An exposed phenylalanine near the start of the chain marks this site on the HNH endonuclease of Skunavirus. It lies on strands that also display isoleucines, valines and tyrosines, bordered by charged loops.

The target sequence is: MFKIYKEKYVVYDNGDVYIIGTKEVRKLKPWVTNSDYKQVNINRKSEYLHRVIIEAFRGKSDMQVDHIDGNKNNNTLKNLQYLTQQENTAKSIGYKVEYDGKVYNSMAALARELGMSAAGVRKQFQRSGFLRGKEIIKK

The binder is a nanobody, which starts as: QLQLVESGGGLVQAGGSMRLSCAASRNIENVLVGWHRQAPGKQRELVAKILDDDIYYADSVKGRFTISRDNTKNTVYLQMNSLKVEDTAVYYCAAVDFRRLQYYWGQGTQVTVSS

Backbone model:
């Protein structure tokens, strides 16, 4: 299923994005960010691919976009959903974690030890499973 | 290959209506079809485009022009109402096939709006 997006783009529900030029059409090639999310250029701005896909089919929202299977490379429409910050946090926590050889009773406990916000640590875990280059292992 | 044949152009008075047709040589499901126009001395500009049920209009024609399609006839239509002298141009049908990444153009049809 295809949708016209911001005049000169076409979005396919498999996660492909095309730009429609004056005499040619080209499939965009996404790049991967430091947080392992894919991005594309839309009207000279870097946009998250998951945001482009879900907005094209389901409209804009201020809610966070969740990868249902947890795989940030899977930007098919059926793998994407809008979630509140509260719902996304609930999906990511409720267990002990191991980090840098030490076990913590929660993601919040790990965040306190590191002097970081619990929300920031949960977002990094959700994105990649790593924080400062070291794995967060849920227990 | 996809071939496109425009028809329906001609002379019309300002305030009048005209319907353009773009007949495609094969099925246009999942094919982006658009109308472009080029006035004398100006660059070609997008007027409207349709991809299945998804439609886009340029701001200059919103509310006056309607794009539609008939998949049984492999034809896309541009209904032009409330025509203005500024709408005078050669109108081109264009199609994009995403499987082949190919862009196809018709030969164009003249629309002349007289005051």
């Amino acid at each position: 299923m295809f949708k016209i997006y911001k005049e000169k783009y076409v979005v396919y529900d498999n996660g492909d994005v095309y730009i429609i030029g004056t005499k040619e059409v080209r499939k965009l090639k996404p790049w991967v960010t430091n947080s392992d999310y894919k991005q594309v250029n839309i009207n000279r701005k870097s946009e998250y691919l998951h945001r482009v896909i879900i907005e094209a089919f389901r409209g804009k929202s201020d809610m966070q976009v969740d990868h249902i299977d947890g795989n940030k490379n899977n930007n098919t429409l059926k793998n994407l959903q809008y979630l509140t910050q509260q719902e996304n946090t609930a999906k990511s926590i409720g267990y002990k974690v191991e980090y840098d050889g030490k076990v913590y009773n929660s993601m919040a406990a790990l965040a306190r030890e590191l002097g970081m916000s619990a929300a920031g640590v949960r977002k990094q875990f959700q994105r990649s499973g790593f924080l400062r280059g070291k794995e967060i292992i849920k227990k | 290959q996809l071939q496109l044949v425009e028809s329906g152009g001609g002379l019309v008075q300002a305030g009048g209506s005209m319907r353009l047709s773009c007949a495609a040589s094969r099925n246009i499901e999942n094919v982006l079809v658009g109308w472009h126009r080029q006035a004398p001395g100006k660059q070609r500009e997008l007027v409207a485009k349709i991809l299945d049920d998804d439609i886009y209009y340029a701001d200059s024609v919103k509310g006056r022009f309607t794009i539609s399609r008939d998949n049984t006839k492999n034809t896309v239509y541009l209904q032009m109402n409330s025509l203005k002298v500024e709408d005078t141009a050669v109108y081109y049908c264009a199609a994009v096939d995403f499987r082949r990444l190919q862009y196809y153009w018709g030969q164009g049809t003249q629309v002349t709006v007289s005051s």

Numbering runs sequentially along each chain, with no antibody scheme. All structures and outcomes here are predictions from modelled interfaces, not measurements.

At the start, the binder's CDR1 and CDR2 loops meet the target around Phe2, Ile4 and Glu7, while CDR3 covers the stretch from the target's Tyr18 to Val25. Each trial mutates the best design so far, called the baseline, and is compared with it.

Is Asp54→Trp likely to harm binding? Yes, it is predicted to be very harmful, and the baseline stays. In CDR2, Asp54 rests against the target's Lys3 and Ile4 and hydrogen-bonds to the backbone of Ile4. With tryptophan, the binder cannot be placed reliably. A short, polar side chain probably suits this close approach to a strand better than a bulky ring does.

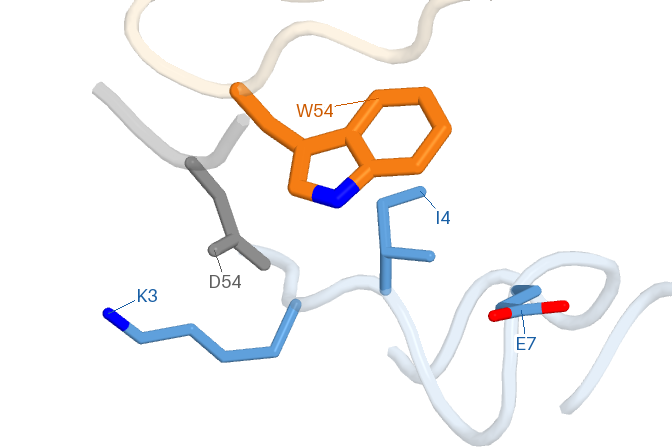
Asp54→Trp, with the old side chain in gray, the new one in orange, and the target's Lys3, Ile4 and Glu7 in blue. Each close-up shows one of several predicted models, with close polar atoms joined by dashes; a bond that most other predictions lack is treated as absent in the text.

For binding, is Phe98→Pro/Tyr103→Trp an upgrade or a downgrade? A large predicted downgrade, so it is dropped. In CDR3, Phe98 lies across the target's Phe2, Val10, Tyr18, Ile20 and Val25. The binder's Tyr103 lines the target's Ile20, Thr22, Lys23 and Glu24 and hydrogen-bonds to the backbone of Gly21. The variant has no dependable modelled position, and the blame cannot be divided between its mutations.

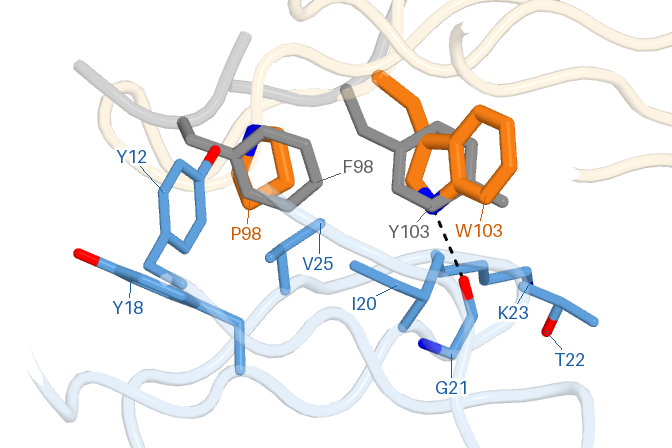
Phe98→Pro/Tyr103→Trp, with target residues including Tyr18, Ile20, Gly21 and Val25.

Would Leu101→Asn bind more weakly than the baseline, or more strongly? Much more weakly, by prediction, so leucine stays. In CDR3, Leu101 makes nonpolar contact with the target's Tyr18 and Val25, a surface that a small amide may cover poorly. The variant yields no trustworthy complex, however, so no new contacts explain the size of the loss.

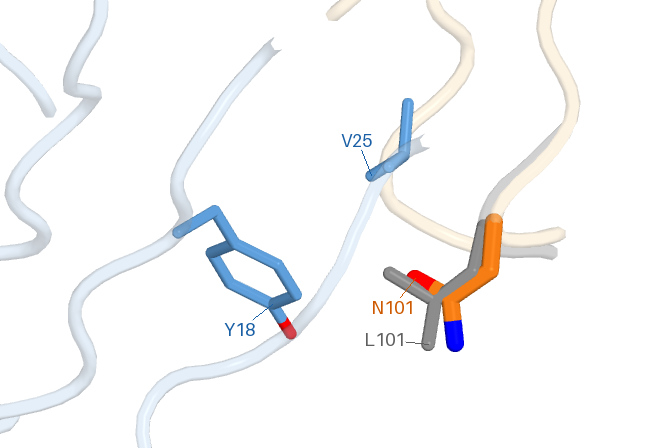
Leu101→Asn beside the target's Tyr18 and Val25.

Is Lys49→Val likely to hurt binding? Yes, the expected harm is severe, and the mutation is discarded. Lys49 in CDR2 touches the target's Ile4 and hydrogen-bonds to the backbone of Glu7. Valine has neither the reach nor a side-chain donor for that bond, which may be why the variant finds no convincing fit.

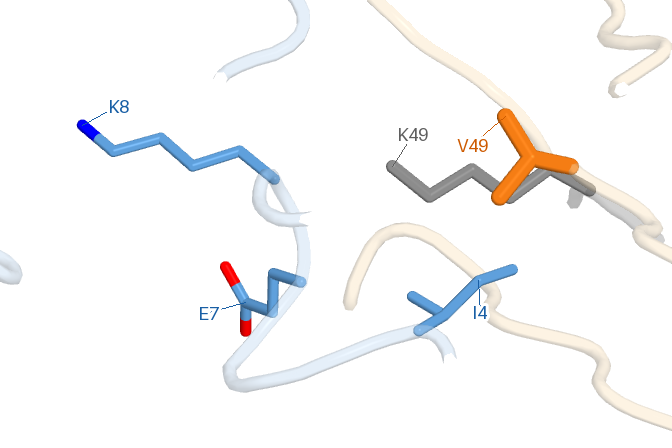
Lys49→Val near the target's Ile4, Glu7 and Lys8.

Is Leu51→Gly/Phe98→Pro an upgrade or a downgrade? A predicted upgrade, and it becomes the baseline. Leu51 in CDR2 sits against the target's Phe2, Ile4 and Val10, whereas glycine only grazes Phe2 and Ile4. Pro98 keeps the target's Val10 and Tyr18, gives up Phe2, Ile20 and Val25, and adds Tyr12.

Elsewhere, the binder's Asp53 gains a salt bridge to the target's Lys3, and its Arg99 meets the target's Tyr12. The target's Phe2 passes from the binder's Asn30 to its Leu32, which leaves the target's Ile20. Smaller side chains may let the loops settle differently, though neither mutation can be credited alone.

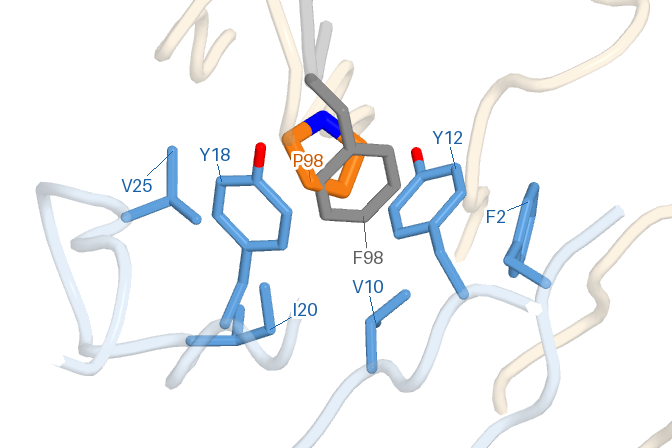
Phe98→Pro among the target's Phe2, Val10, Tyr12, Tyr18, Ile20 and Val25.

Would Lys49→Leu/Ile50→Trp/Pro98→Glu/Leu101→Tyr weaken binding or strengthen it? It is predicted to weaken it greatly, and the baseline holds. No reliable complex emerges. Leucine cannot make Lys49's bond to the target's Glu7 backbone, and glutamate brings a charge to where Pro98 meets the target's Val10, Tyr12 and Tyr18. Large rings also replace Ile50, which skims the target's Ile4, and Leu101, which covers its Tyr18 and Val25. Any of these could contribute.

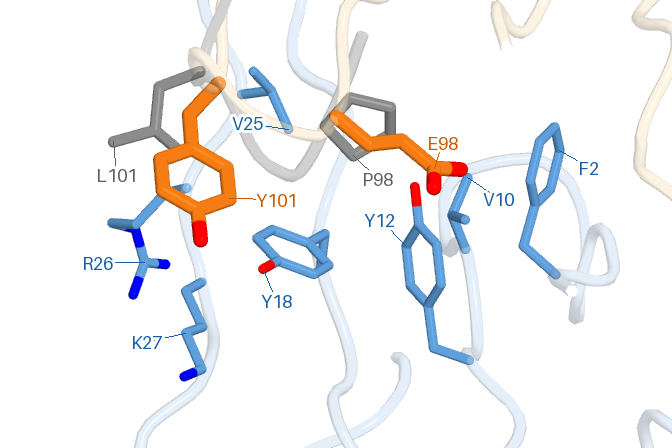
Pro98→Glu/Leu101→Tyr, overlaid on the baseline's pose, with target residues including Val10, Tyr12, Tyr18 and Val25.

Is Leu32→Ile/Asp52→Lys/Tyr56→His/Leu101→Phe likely to damage binding? Yes, the predicted damage is large, so none of it is kept. In CDR1, Ile32 adds the target's Val10 to Phe2 and Ile4. His56 stays against the target's Ile4 and Glu7 but lacks tyrosine's hydrogen bond to Glu7. Phe101 trades the target's Val25 for Lys27, and binder position 52 reverses charge while hardly touching the target's Phe2. No single cause stands out.

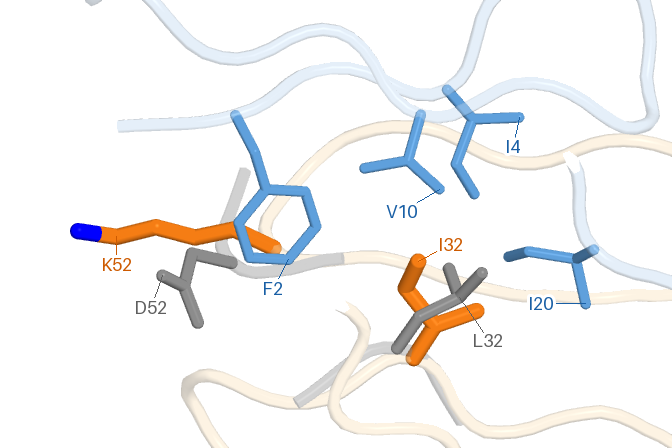
Leu32→Ile/Asp52→Lys with the target's Phe2, Ile4, Val10 and Ile20.

Is Arg99→Pro a step up or a step down? A step up in predicted binding, and it joins the baseline. Arg99 in CDR3 touches the target's Tyr12 and Tyr18, while proline keeps only Tyr12, so the contacts do not explain the gain. Proline restricts the backbone and may favor a useful loop shape in this particular design.

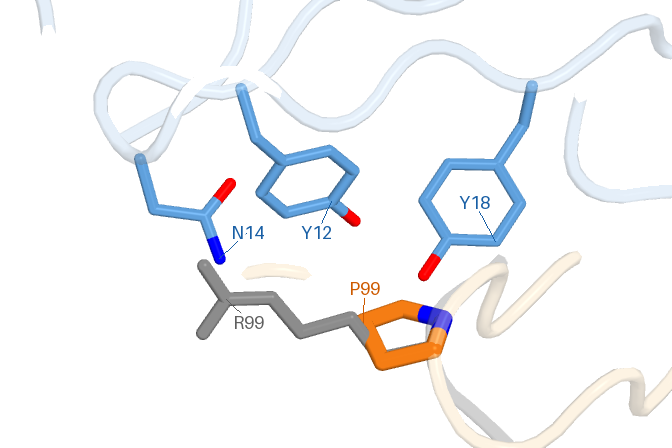
Arg99→Pro beside the target's Tyr12, Asn14 and Tyr18.

Would Leu32→Phe/Asp52→Asn bind more weakly or more strongly? Far more weakly, by prediction, and it is set aside. Phe32 retains the target's Phe2 and Ile4 and adds Val10, while Asn52 sits more closely on the target's Phe2 than aspartate does. Extra contact is evidently no guarantee. The ring may crowd the patch, or the lost negative charge may matter.

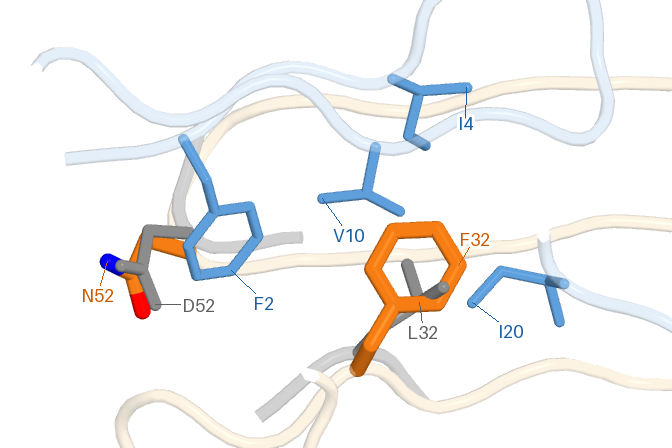
Leu32→Phe/Asp52→Asn with the target's Phe2, Ile4, Val10 and Ile20.

Is Asp52→Glu/Asp54→Tyr/Tyr56→Lys/Leu101→Tyr likely to be harmful? Yes, a heavy loss is expected, leaving the baseline unchanged. Tyr54 still touches the target's Ile4 but loses the backbone bond and the Lys3 contact. Lys56 forms a salt bridge with the target's Glu7, yet both it and the binder's Lys49 come off the target's Ile4. Tyr101 adds the target's Lys27, and the binder's Glu52 remains peripheral. A poorer fit around the target's Ile4 plausibly outweighs the additions.

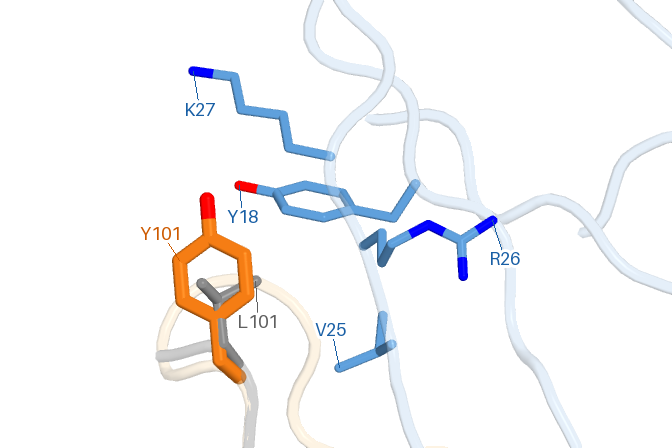
Leu101→Tyr near the target's Tyr18, Val25, Arg26 and Lys27.

Is Asp52→Gly/Tyr56→Ala/Leu101→Phe/Tyr103→Phe an upgrade or a downgrade? A predicted downgrade, which is not carried forward. Phe103, lacking a hydroxyl, loses the bond to the target's Gly21 backbone and the contact with Ile20. Ala56 has no lasting hold on the target's Ile4 or Glu7, Phe101 gains the target's Lys27, and the binder's Gly52 stays marginal. The target's Phe2 and Lys3 also lose their binder partners Leu32 and Asp53, so the cost may be shared widely.

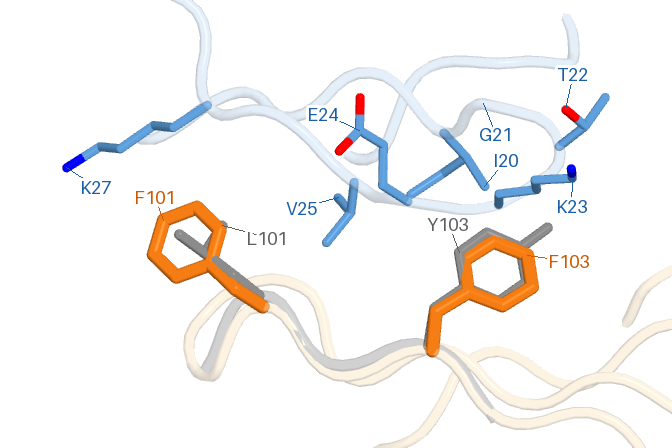
Leu101→Phe/Tyr103→Phe along the target's Ile20 to Val25 and Lys27.

Would Asp52→Gly/Pro98→Ile loosen binding or tighten it? It is expected to loosen it, so the baseline stands. Pro98 now lies on the target's Tyr12, Tyr18 and Val25; isoleucine exchanges Val25 for Val10 and Ile20. Meanwhile, the binder's Pro99 and Leu32 lose the target's Tyr12 and Phe2, respectively. Isoleucine may shift the loops, but the binder's Gly52, though scarcely in contact, could also be responsible.

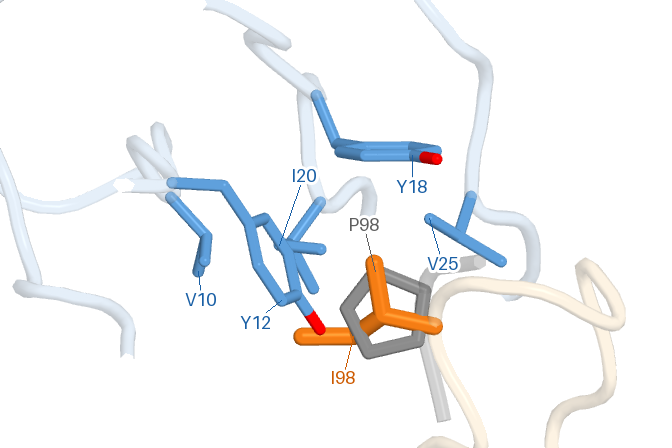
Pro98→Ile among the target's Val10, Tyr12, Tyr18, Ile20 and Val25.

Is Val31→Met/Leu32→Val/Tyr56→Val/Leu101→Glu likely to harm binding? No, it is predicted to help, and it becomes the baseline. Val32 keeps the target's Phe2 and trades Ile4 for Val10 and Ile20. Glu101 leaves the target's Tyr18 and Val25 to lie along Arg26 and hydrogen-bond to the backbone of Lys27, a basic neighborhood that should suit an acid.

Val56 still meets the target's Ile4 and Glu7, without the hydrogen bond. Met31, like valine before it, only brushes the target's Phe2, and the binder's Lys49 slips off the target's Ile4. The gain belongs to the mutations as a set.

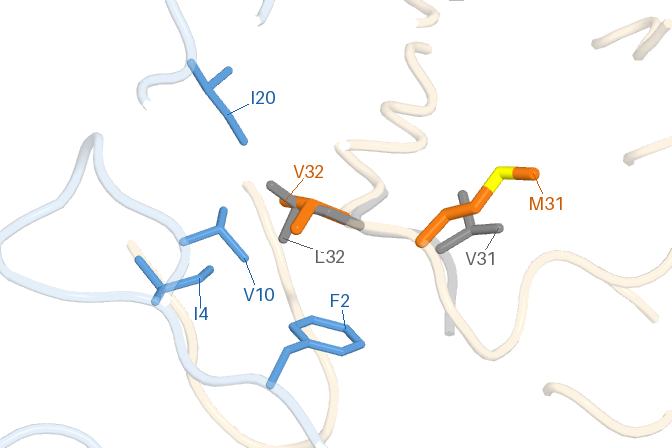
Val31→Met/Leu32→Val with the target's Phe2, Ile4, Val10 and Ile20.

Is Glu101→Ile/Gln102→Tyr an upgrade or a downgrade? Neither; the prediction is a sideways move, and the baseline is retained. Ile101 keeps the target's Arg26, loses the Lys27 backbone bond and picks up Tyr18 and Val25. Binder position 102 hardly reaches the target's Val25 either way. Nonpolar contact may roughly repay the lost bond.

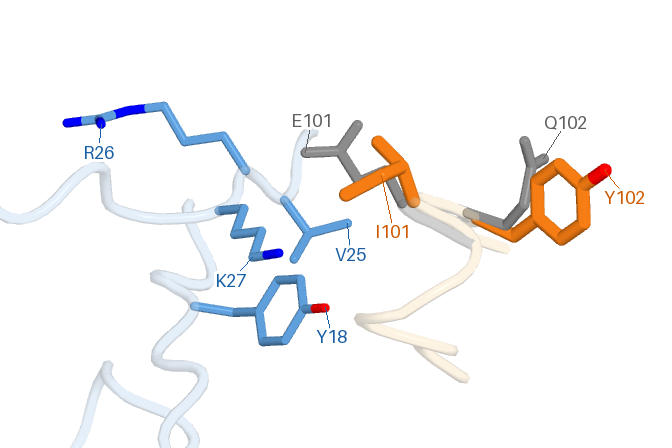
Glu101→Ile/Gln102→Tyr near the target's Tyr18, Val25, Arg26 and Lys27.

Would Pro99→Arg bind more weakly or more strongly? Probably neither; predicted binding is about equal, and proline stays. Arginine touches the target's Tyr18 as well as Tyr12. Since undoing an earlier gain now makes little difference, proline's advantage seems to depend on the surrounding sequence.

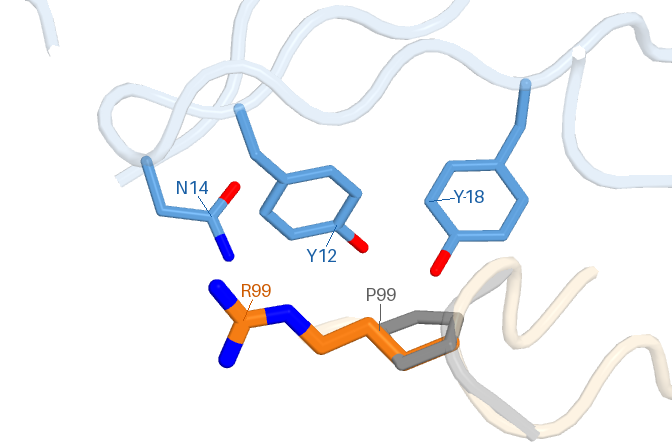
Pro99→Arg beside the target's Tyr12, Asn14 and Tyr18.

Is Lys49→Arg/Gly51→Ser/Val96→Leu/Tyr103→Phe likely to hurt binding? Yes, it is predicted to, and it is dropped. Arg49 preserves the bond to the target's Glu7 backbone and reaches Ile20. Ser51 moves closer to the target's Phe2 and Ile4, and Leu96 covers the target's Ile20 and Val25 as valine does. Phe103, however, loses the backbone bonds to the target's Gly21 and Thr22, touching only Lys23 and Glu24, and the binder's Val32 leaves the target's Ile20. The missing hydroxyl is a plausible cause, though it is not tested alone.

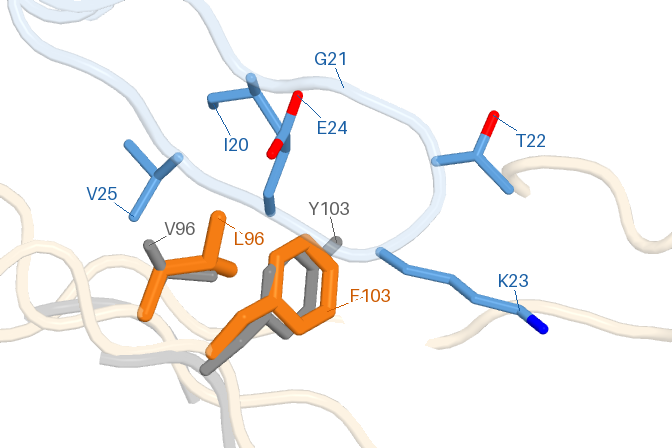
Val96→Leu/Tyr103→Phe along the target's Ile20 to Val25.

Is Asn30→Leu/Pro99→Tyr a step up or a step down? A step down in predicted binding, so the baseline remains. Binder position 30 stays at the fringe of the target's Phe2 and Tyr12. Tyr99 replaces proline's packing against the target's Tyr12 with a hydrogen bond from its own backbone, and the binder's Glu101 gains the target's Tyr18. These contacts do not clearly account for the decline.

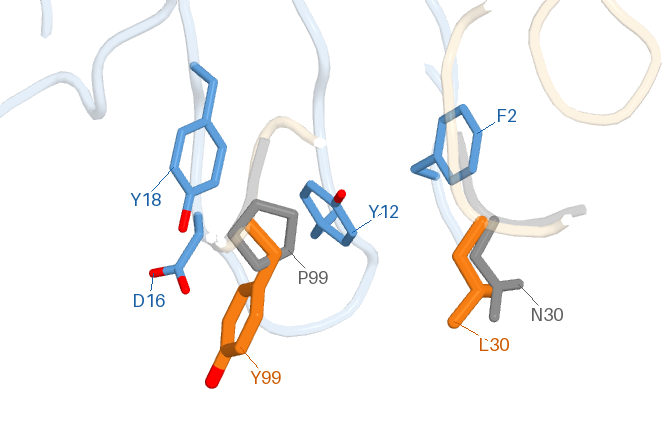
Asn30→Leu/Pro99→Tyr with the target's Phe2, Tyr12, Asp16 and Tyr18.

The best design overall carries Val31→Met/Leu32→Val/Leu51→Gly/Tyr56→Val/Phe98→Pro/Arg99→Pro/Leu101→Glu. Its interface is modelled with confidence, and it is predicted to bind far better than the starting nanobody.

Its sequence is: QLQLVESGGGLVQAGGSMRLSCAASRNIENMVVGWHRQAPGKQRELVAKIGDDDIVYADSVKGRFTISRDNTKNTVYLQMNSLKVEDTAVYYCAAVDPPREQYYWGQGTQVTVSS

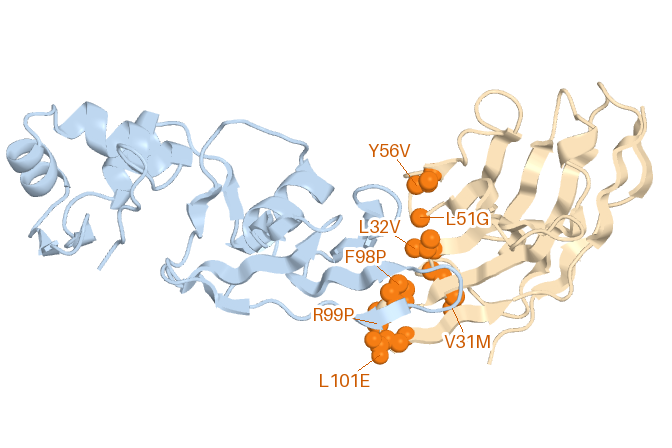
The whole final complex, with the target in pale blue, the binder in pale orange and the side chains that differ from the start as orange spheres.

What, then, does this target want from a binder? Over its nonpolar strands, the predictions favor compact side chains. The binder's Val32 and Val96 together cover the target's Phe2, Val10, Ile20 and Val25, and its Pro98, introduced together with Gly51, fits against the target's Val10, Tyr12 and Tyr18.

Around that center, they favor polar groups that reach the target's backbone: the binder's Asp54 to Ile4, its Lys49 to Glu7, and its Tyr103 to Gly21 and Thr22. The binder's Asp53 adds a salt bridge to the target's Lys3. Other binder positions allow some choice, depending on their neighbors: tyrosine or valine at 56, proline or arginine at 99, and an acid or a branched aliphatic side chain at 101.

The predictions argue against tryptophan at binder position 54, valine at 49 and asparagine at 101, each tested alone. Variants that replace the binder's Tyr103 or Asp52, or put an aromatic ring at 32 or 101, also consistently fare worse, although those mutations always come with others.